Side-chain replacements in a nanobody directed at LptC

An arginine on an exposed strand marked the site, offering a positive charge and backbone hydrogen-bonding groups beside a stretch of threonines and aliphatic side chains. The target was LptC, the periplasmic protein of the LPS export ABC transporter, from Chlorobiaceae. All structures and binding effects described here were computed with a model, and none was measured.

Target sequence: MARVDLTTSGIRHGVVQAAHEAEYRTKNGSEYHLDGGVKLTLFDDNGRATTTITAESAVIHDNQDIEATGSVVVTSTEGTILSTEYVRRSAKDTMIRSDRAVTITMPEEIIRGKGFESDQALKRYRIFRGSGEALIQQ

Starting nanobody: EVQLVESGGGLVQAGGSLRLSCAASGSTFGLHILRWYRQAPGKQRELVASITINGSTYYVDSVKGRFTISRDNAENTLYLQMNSLKPEDTAVYYCWDIDGPRLGKEYWGQGTQVTVSS

Modelled complex:
């Protein structure tokens, strides 16, 4: 089992775990390819876990962007789940995004669309409908 | 695949109580959010209540204070305790689950009839 810690200025923002890991050197450091089932745990600034992402595979780029692919499920501590086939988390703004089909399931509602953008905790998100429209849900 | 089987419906006088059960089997990821829906004759199916794996609940206004949703995670069973039943609660009640990894594929039970006489 492989584990990759994501840190910025000594603060851990995430942990990625997978069955298999391969490291590839780049000009700016390393790129990690993970498969065999991947679990990413994200933390807020107080060190509390806020979000779990599971997928079949992932790539951690040398800028710490993460791409997760295959049966992707994002689960918040508040009970919201987001299902898609692909997601990218940007290290720069901590937002998660996809252009793929998405389902967001909440205790009282289910919303489907194509494309989304969200904070990593699924507290504020936009769901796109493939025509450039946006649906905003809290 | 998830399979959902409801039970506990029946005929009851207004003011009475019933307890519905839903046994879930199949997929290991499912059961993160479980819901009860109902469909009255000639009406669209409507959400009644939901519960997450962590115990957070939601109820539609028409049943708040009268209905209680609960779950037994060890037995993969969902419950709806219905108290102070009214004739307008008459409906077929359905158990519902969603499969996160399968792009939110929804699963429904066969339904159990609840009839509340005045």
């Amino acid at each position: 089992m492989a584990r990759v810690d994501l840190t910025t200025s000594g603060i851990r923002h995430g942990v990625v775990q997978a069955a298999h890991e391969a490291e590839y050197r780049t000009k700016n450091g390393s790129e990690y390819h993970l498969d065999g089932g991947v679990k990413l745990t994200l933390f807020d600034d107080n060190g509390r876990a806020t979000t779990t992402i599971t997928a079949e595979s992932a790539v951690i780029h040398d800028n710490q962007d993460i791409e997760a692919t295959g049966s992707v499920v994002v689960t918040s501590t508040e009970g919201t789940i987001l299902s898609t086939e692909y997601v990218r988390r940007s290290a720069k703004d901590t937002m998660i995004r996809s252009d793929r089909a998405v389902t967001i399931t909440m205790p009282e509602e289910i919303i489907r669309g194509k494309g989304f953008e969200s904070d990593q905790a699924l507290k504020r998100y936009r769901i796109f409908r493939g025509s450039g429209e946006a649906l905003i849900q809290q | 695949e998830v399979q959902l089987v409801e039970s506990g419906g029946g005929l009851v006088q207004a003011g009475g109580s019933l307890r519905l059960s839903c046994a879930a089997s199949g997929s290991t990821f499912g059961l993160h959010i479980l819901r009860w829906y109902r469909q009255a004759p000639g009406k669209q199916r409507e959400l009644v209540a939901s519960i997450t794996i962590n115990g957070s609940t939601y109820y539609v206004d028409s049943v708040k204070g009268r209905f209680t949703i609960s779950r037994d995670n060890a037995e993969n069973t969902l419950y709806l305790q219905m108290n102070s039943l009214k004739p307008e609660d008459t409906a077929v009640y359905y158990c519902w689950d969603i499969d996160g990894p399968r792009l939110g594929k929804e699963y429904w039970g066969q339904g159990t009839q609840v009839t509340v006489s005045s």

Numbering is sequential along each chain and follows no antibody scheme. Initially, the binder's CDR3 lay along the target's strands and reached that arginine, Arg112, while CDR2 met the target's Pro107–Glu108 loop. Each step altered the parent, the best design up to that point.

Step 1. Alanine in place of Phe29 (CDR1), with aspartate in place of Gly104 (CDR3), was predicted to impair binding severely. Phe29 had made no lasting target contact, whereas the Gly104 backbone had hydrogen-bonded to target Arg112. The variant had no reliable pose. Aspartate might have crowded this close approach despite its complementary charge, but losing Phe29 could also have unsettled CDR1.

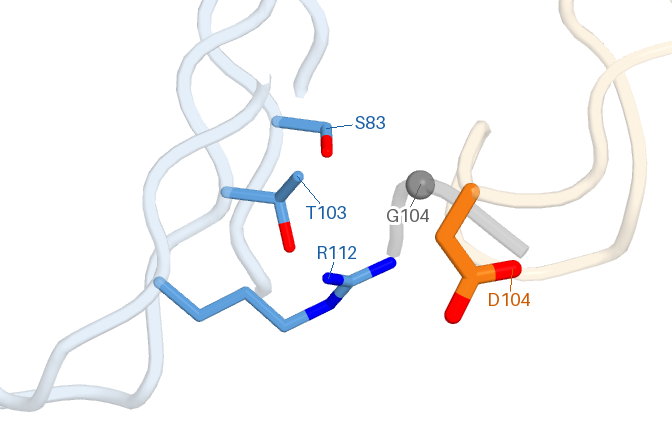
Aspartate in place of Gly104 near target Ser83, Thr103 and Arg112, with the old side chain gray, the new one orange and target residues blue. Here and below, any dashes link polar atoms that lie close in one sampled model; the text counts only contacts that most of the models share.

Step 2. With leucine in place of Ile98 and glutamate in place of Gly100, both in CDR3, the nanobody was far less likely to bind, by the model. Ile98 had rested against target Thr105 and Ile110, and the Gly100 backbone had bonded to target Ser83. No dependable complex emerged, and the effects of altered branching and added charge could not be separated.

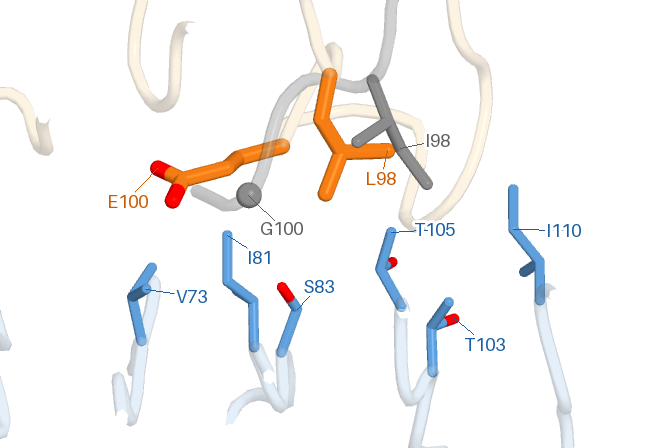
Leucine in place of Ile98 and glutamate in place of Gly100, with target Val73, Ser83, Thr105 and Ile110.

Step 3. Leucine in place of Gly104, alone, caused a large predicted loss of binding. The model could no longer position the nanobody with confidence. Since aspartate had fared similarly, the backbone bond to target Arg112 probably depended on glycine's small size or conformational freedom.

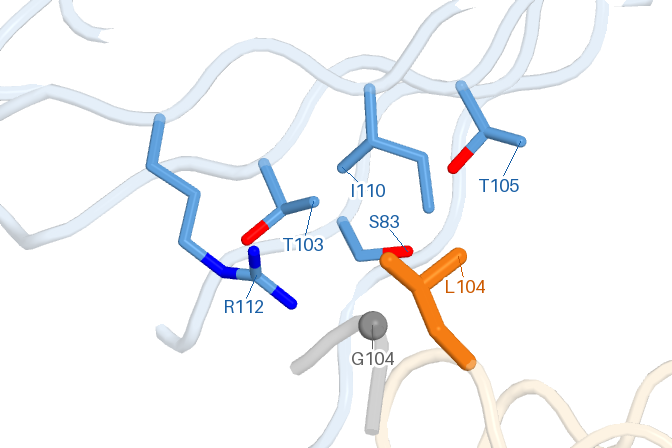
Leucine in place of Gly104 beside target Thr103, Ile110 and Arg112.

Step 4. Aspartate in place of Asn54 (CDR2) and glutamate in place of Pro101 (CDR3) were together predicted to impair binding greatly. Asn54 had only grazed target Thr77, while Pro101 had lain against target Val73 and bonded through its backbone to target Ser71. The variant's pose was uncertain. Losing the proline ring may have loosened CDR3, although the added negative charges could also have mattered.

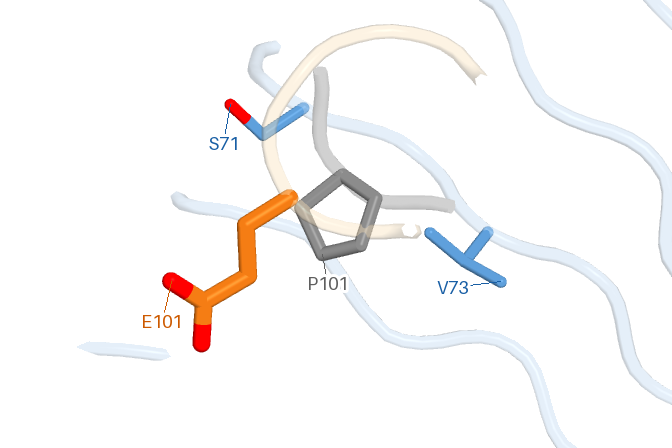
Glutamate in place of Pro101, overlaid on the earlier pose, with target Ser71 and Val73.

Step 5. Histidine in place of Leu103 (CDR3) made binding much less likely, by the model. The leucine had nestled against target Thr84 and Ala101, with its backbone bonded to target Thr103 and Arg112. No credible pose remained. A flat, polar ring presumably fitted this small nonpolar patch less well than a branched aliphatic chain.

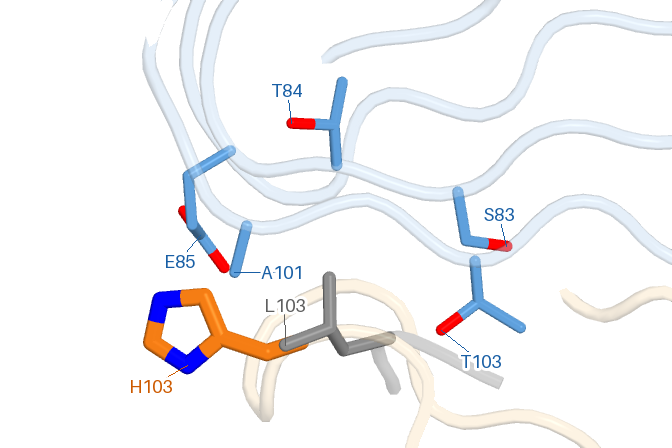
Histidine in place of Leu103 near target Thr84, Ala101 and Thr103.

Step 6. Valine in place of Ile33 (CDR1), combined with glycine in place of Tyr58 (CDR2), was predicted to weaken binding sharply. Ile33 had contacted target Ile81 and Thr105, and Tyr58 had covered target Pro107 and Glu108. Both replacements removed packing surface, and either could explain why no convincing complex formed.

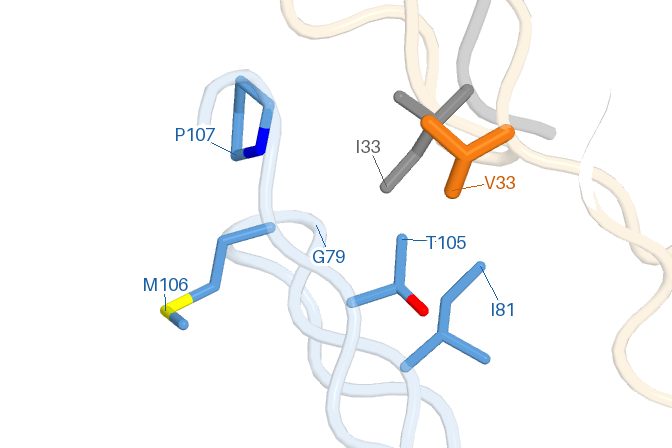
Valine in place of Ile33, with target Ile81, Thr105 and Met106.

Step 7. Threonine in place of Ile98 left the design far less likely to bind, by the model. The variant could not be placed reliably. Threonine retains isoleucine's beta branch but is shorter and polar, so branching alone seemed insufficient against target Thr105 and Ile110.

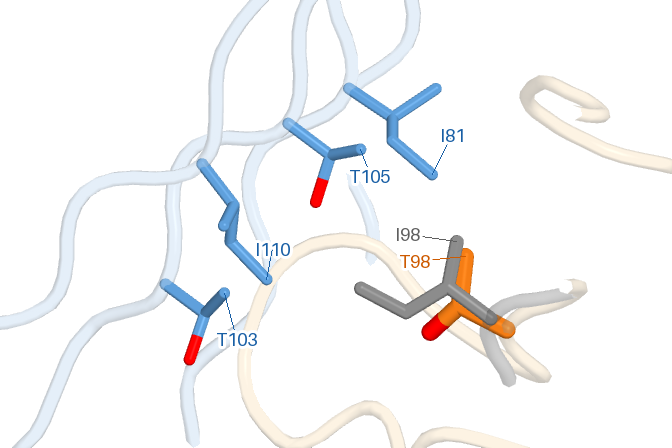
Threonine in place of Ile98, overlaid on the earlier pose, near target Thr105 and Ile110.

Step 8. Arginine in place of Ile98, with glutamate in place of Gly100, was predicted to impair binding heavily. Again the pose was unresolved. Long, charged side chains probably suited neither the nonpolar contact with target Thr105 and Ile110 nor the close approach to target Ser83, though their separate effects were unknown.

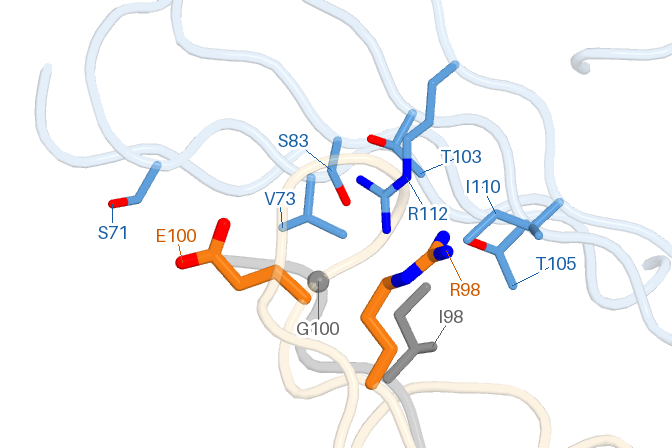
Arginine in place of Ile98 and glutamate in place of Gly100, overlaid on the earlier pose, with target Ser83, Thr105 and Ile110.

Step 9. Alanine in place of Gly100 was predicted to improve binding, and this variant became the parent. The backbone bond to target Ser83 persisted, and the new methyl group met target Val73. It apparently filled a small hydrophobic space and may also have stiffened the loop. Glutamate, tried here only in pairs, would have brought much more bulk and a charge.

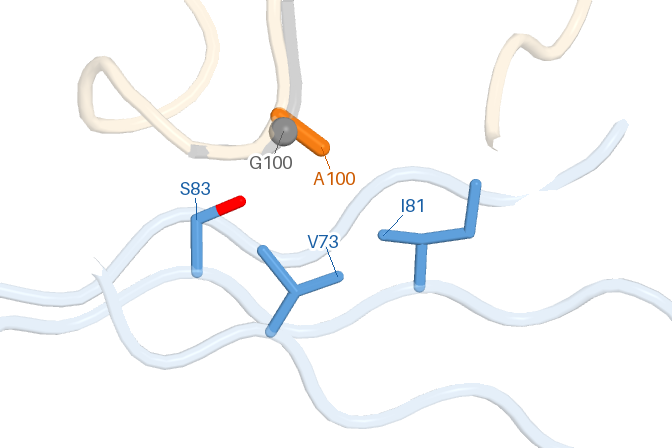
Alanine in place of Gly100 beside target Val73, Ile81 and Ser83.

Step 10. With methionine in place of Ile33, the nanobody was more likely to bind, by the model, and the replacement was kept. In the parent, Ile33 had touched target Ile81, Thr105 and Met106. Methionine preserved these contacts and also reached target Pro107, plausibly because its chain is longer and more flexible. Around that proline, the binder's Tyr58 gained packing, Ser50 lost packing and Arg35 lost a hydrogen bond to the backbone.

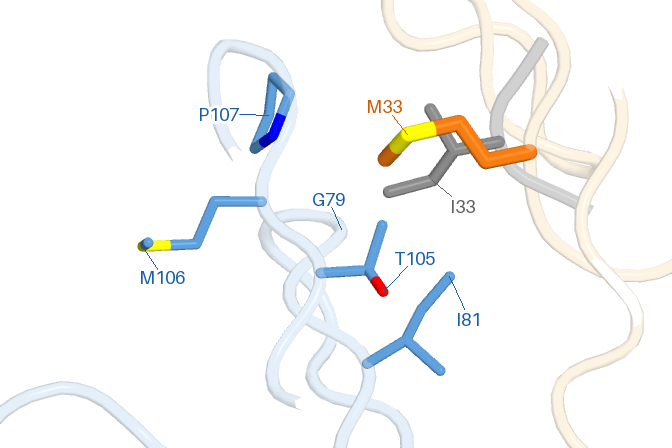
Methionine in place of Ile33 among target Ile81, Thr105, Met106 and Pro107.

Step 11. Leucine in place of Phe29 and phenylalanine in place of Thr52 (CDR2) were jointly predicted to improve binding, and both were carried forward. Neither residue at position 29 held a steady target contact. Thr52 had merely brushed target Gly79, whereas the phenylalanine spread across target Thr75, Ser76, Gly79 and Ile81. The binder's Ser50 also regained packing on target Pro107, and Asn54 bonded to the backbone of target Thr77. The contacts pointed to the new ring, since a glycine leaves flat surface for an aromatic group, but neither replacement was tested alone.

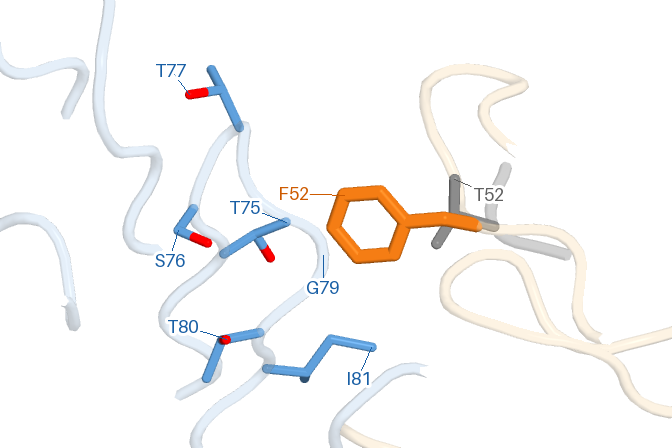
Phenylalanine in place of Thr52, with target Thr75, Ser76, Gly79 and Ile81.

Step 12. Methionine in place of Arg35 (CDR1) and methionine in place of Leu103 made binding far less likely, by the model. Arg35 had bonded to the backbone of target Met106 and Glu109, which a methionine side chain cannot do. The nanobody shifted to a different pose, in which its Met35 only skimmed target Gly36 and its Met103 had no stable partner. Losing either the arginine's bonds or the leucine's fit could have released the original pose.

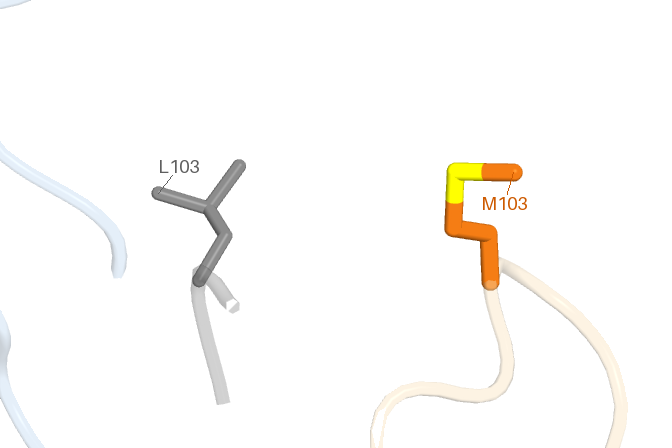
Methionine in place of Leu103, with the old binder overlaid on the new pose and no target residue close enough to draw.

Step 13. Serine in place of Pro101, with threonine in place of Glu106 (CDR3), brought a large predicted impairment of binding. The serine made a backbone bond to target Ser71 but lacked proline's packing on target Val73. Glu106 had lain against target Ile110 and formed a salt bridge with target Arg112, whereas the short, neutral threonine scarcely reached either. The new bond evidently did not offset the combined losses.

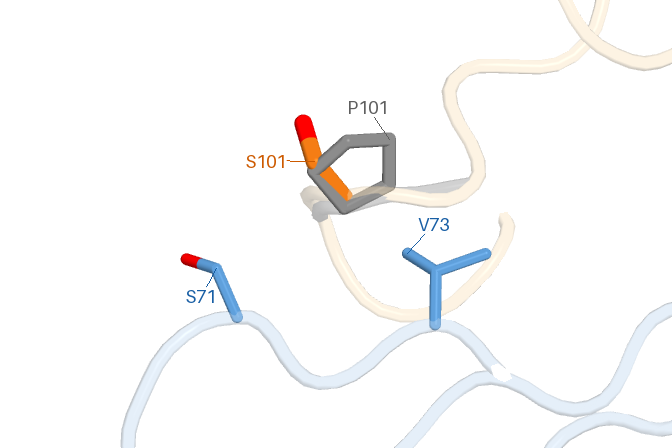
Serine in place of Pro101 near target Ser71 and Val73.

Step 14. Asparagine in place of Ser50 (CDR2) and phenylalanine in place of Ile98 were predicted to impair binding markedly. Ser50 had packed against target Pro107 and bonded to its backbone, while asparagine held no lasting contact. The phenylalanine kept contact with target Thr105 and added target Thr103. However, the binder's His32 lost target Ile81, and its Met33 lost target Met106 and Pro107. One or both larger side chains may have pushed the surfaces apart.

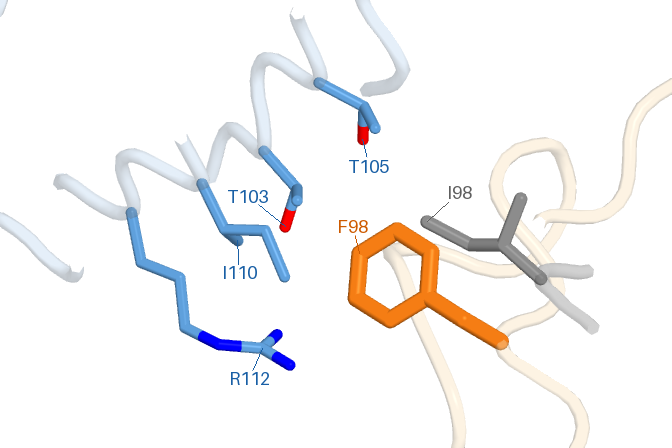
Phenylalanine in place of Ile98, with target Thr103, Thr105, Ile110 and Arg112.

Step 15. Given tyrosine in place of Pro101 and glutamine in place of Leu103, the design was much less likely to bind, by the model. No trustworthy pose was found. The pair removed both the compact ring at target Val73 and the branched chain at target Thr84 and Ala101, and either loss might have sufficed.

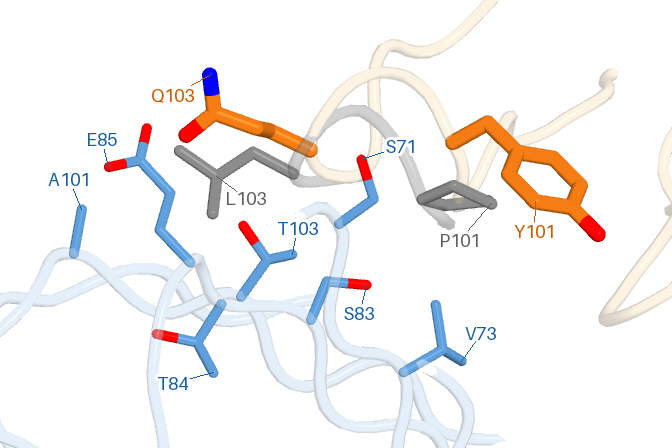
Tyrosine in place of Pro101 and glutamine in place of Leu103, overlaid on the earlier pose, with target Val73, Thr84 and Ala101.

The best design came from step 11 and carried the new residues Leu29, Met33, Phe52 and Ala100. Its interface was modelled with confidence, and it was predicted to bind far better than the starting nanobody.

Final nanobody: EVQLVESGGGLVQAGGSLRLSCAASGSTLGLHMLRWYRQAPGKQRELVASIFINGSTYYVDSVKGRFTISRDNAENTLYLQMNSLKPEDTAVYYCWDIDAPRLGKEYWGQGTQVTVSS

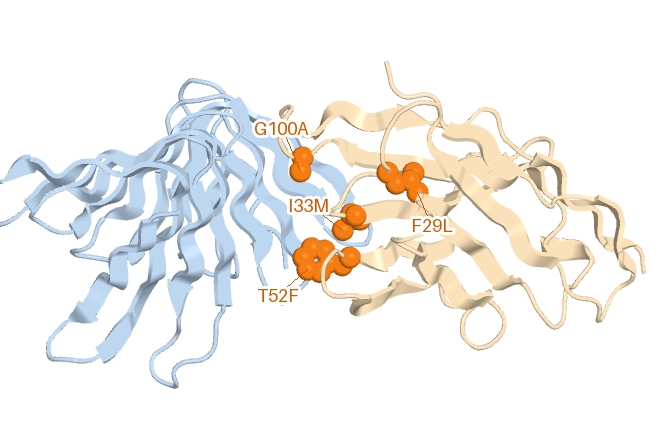
The final complex, with the target pale blue, the binder pale orange and side chains that differ from the start as orange spheres.

The predictions favored a binder whose CDR3 backbone bonded to target Ser83, Thr103 and Arg112, supported by closely fitting side chains. Single replacements supported the binder's Ile98 at target Thr105, Ala100 at target Val73, Leu103 at target Thr84 and Ala101, and Gly104 at target Arg112. They also favored the long, nonpolar Met33 between target Ile81 and Pro107.

Paired replacements gave less certain support to an aromatic residue at binder position 52 and to retaining Pro101. The same held for the binder's Arg35, Ser50 and Tyr58 around the target's Pro107 loop, and for its acidic Glu106 opposite target Arg112. The changes to avoid, by the model, were bulky side chains at binder position 104, polar ones at 98 or 103 and, more tentatively, glutamate at 100 or 101. Predicted gains came with added nonpolar contact that left the CDR3 bonds to the target's strands intact.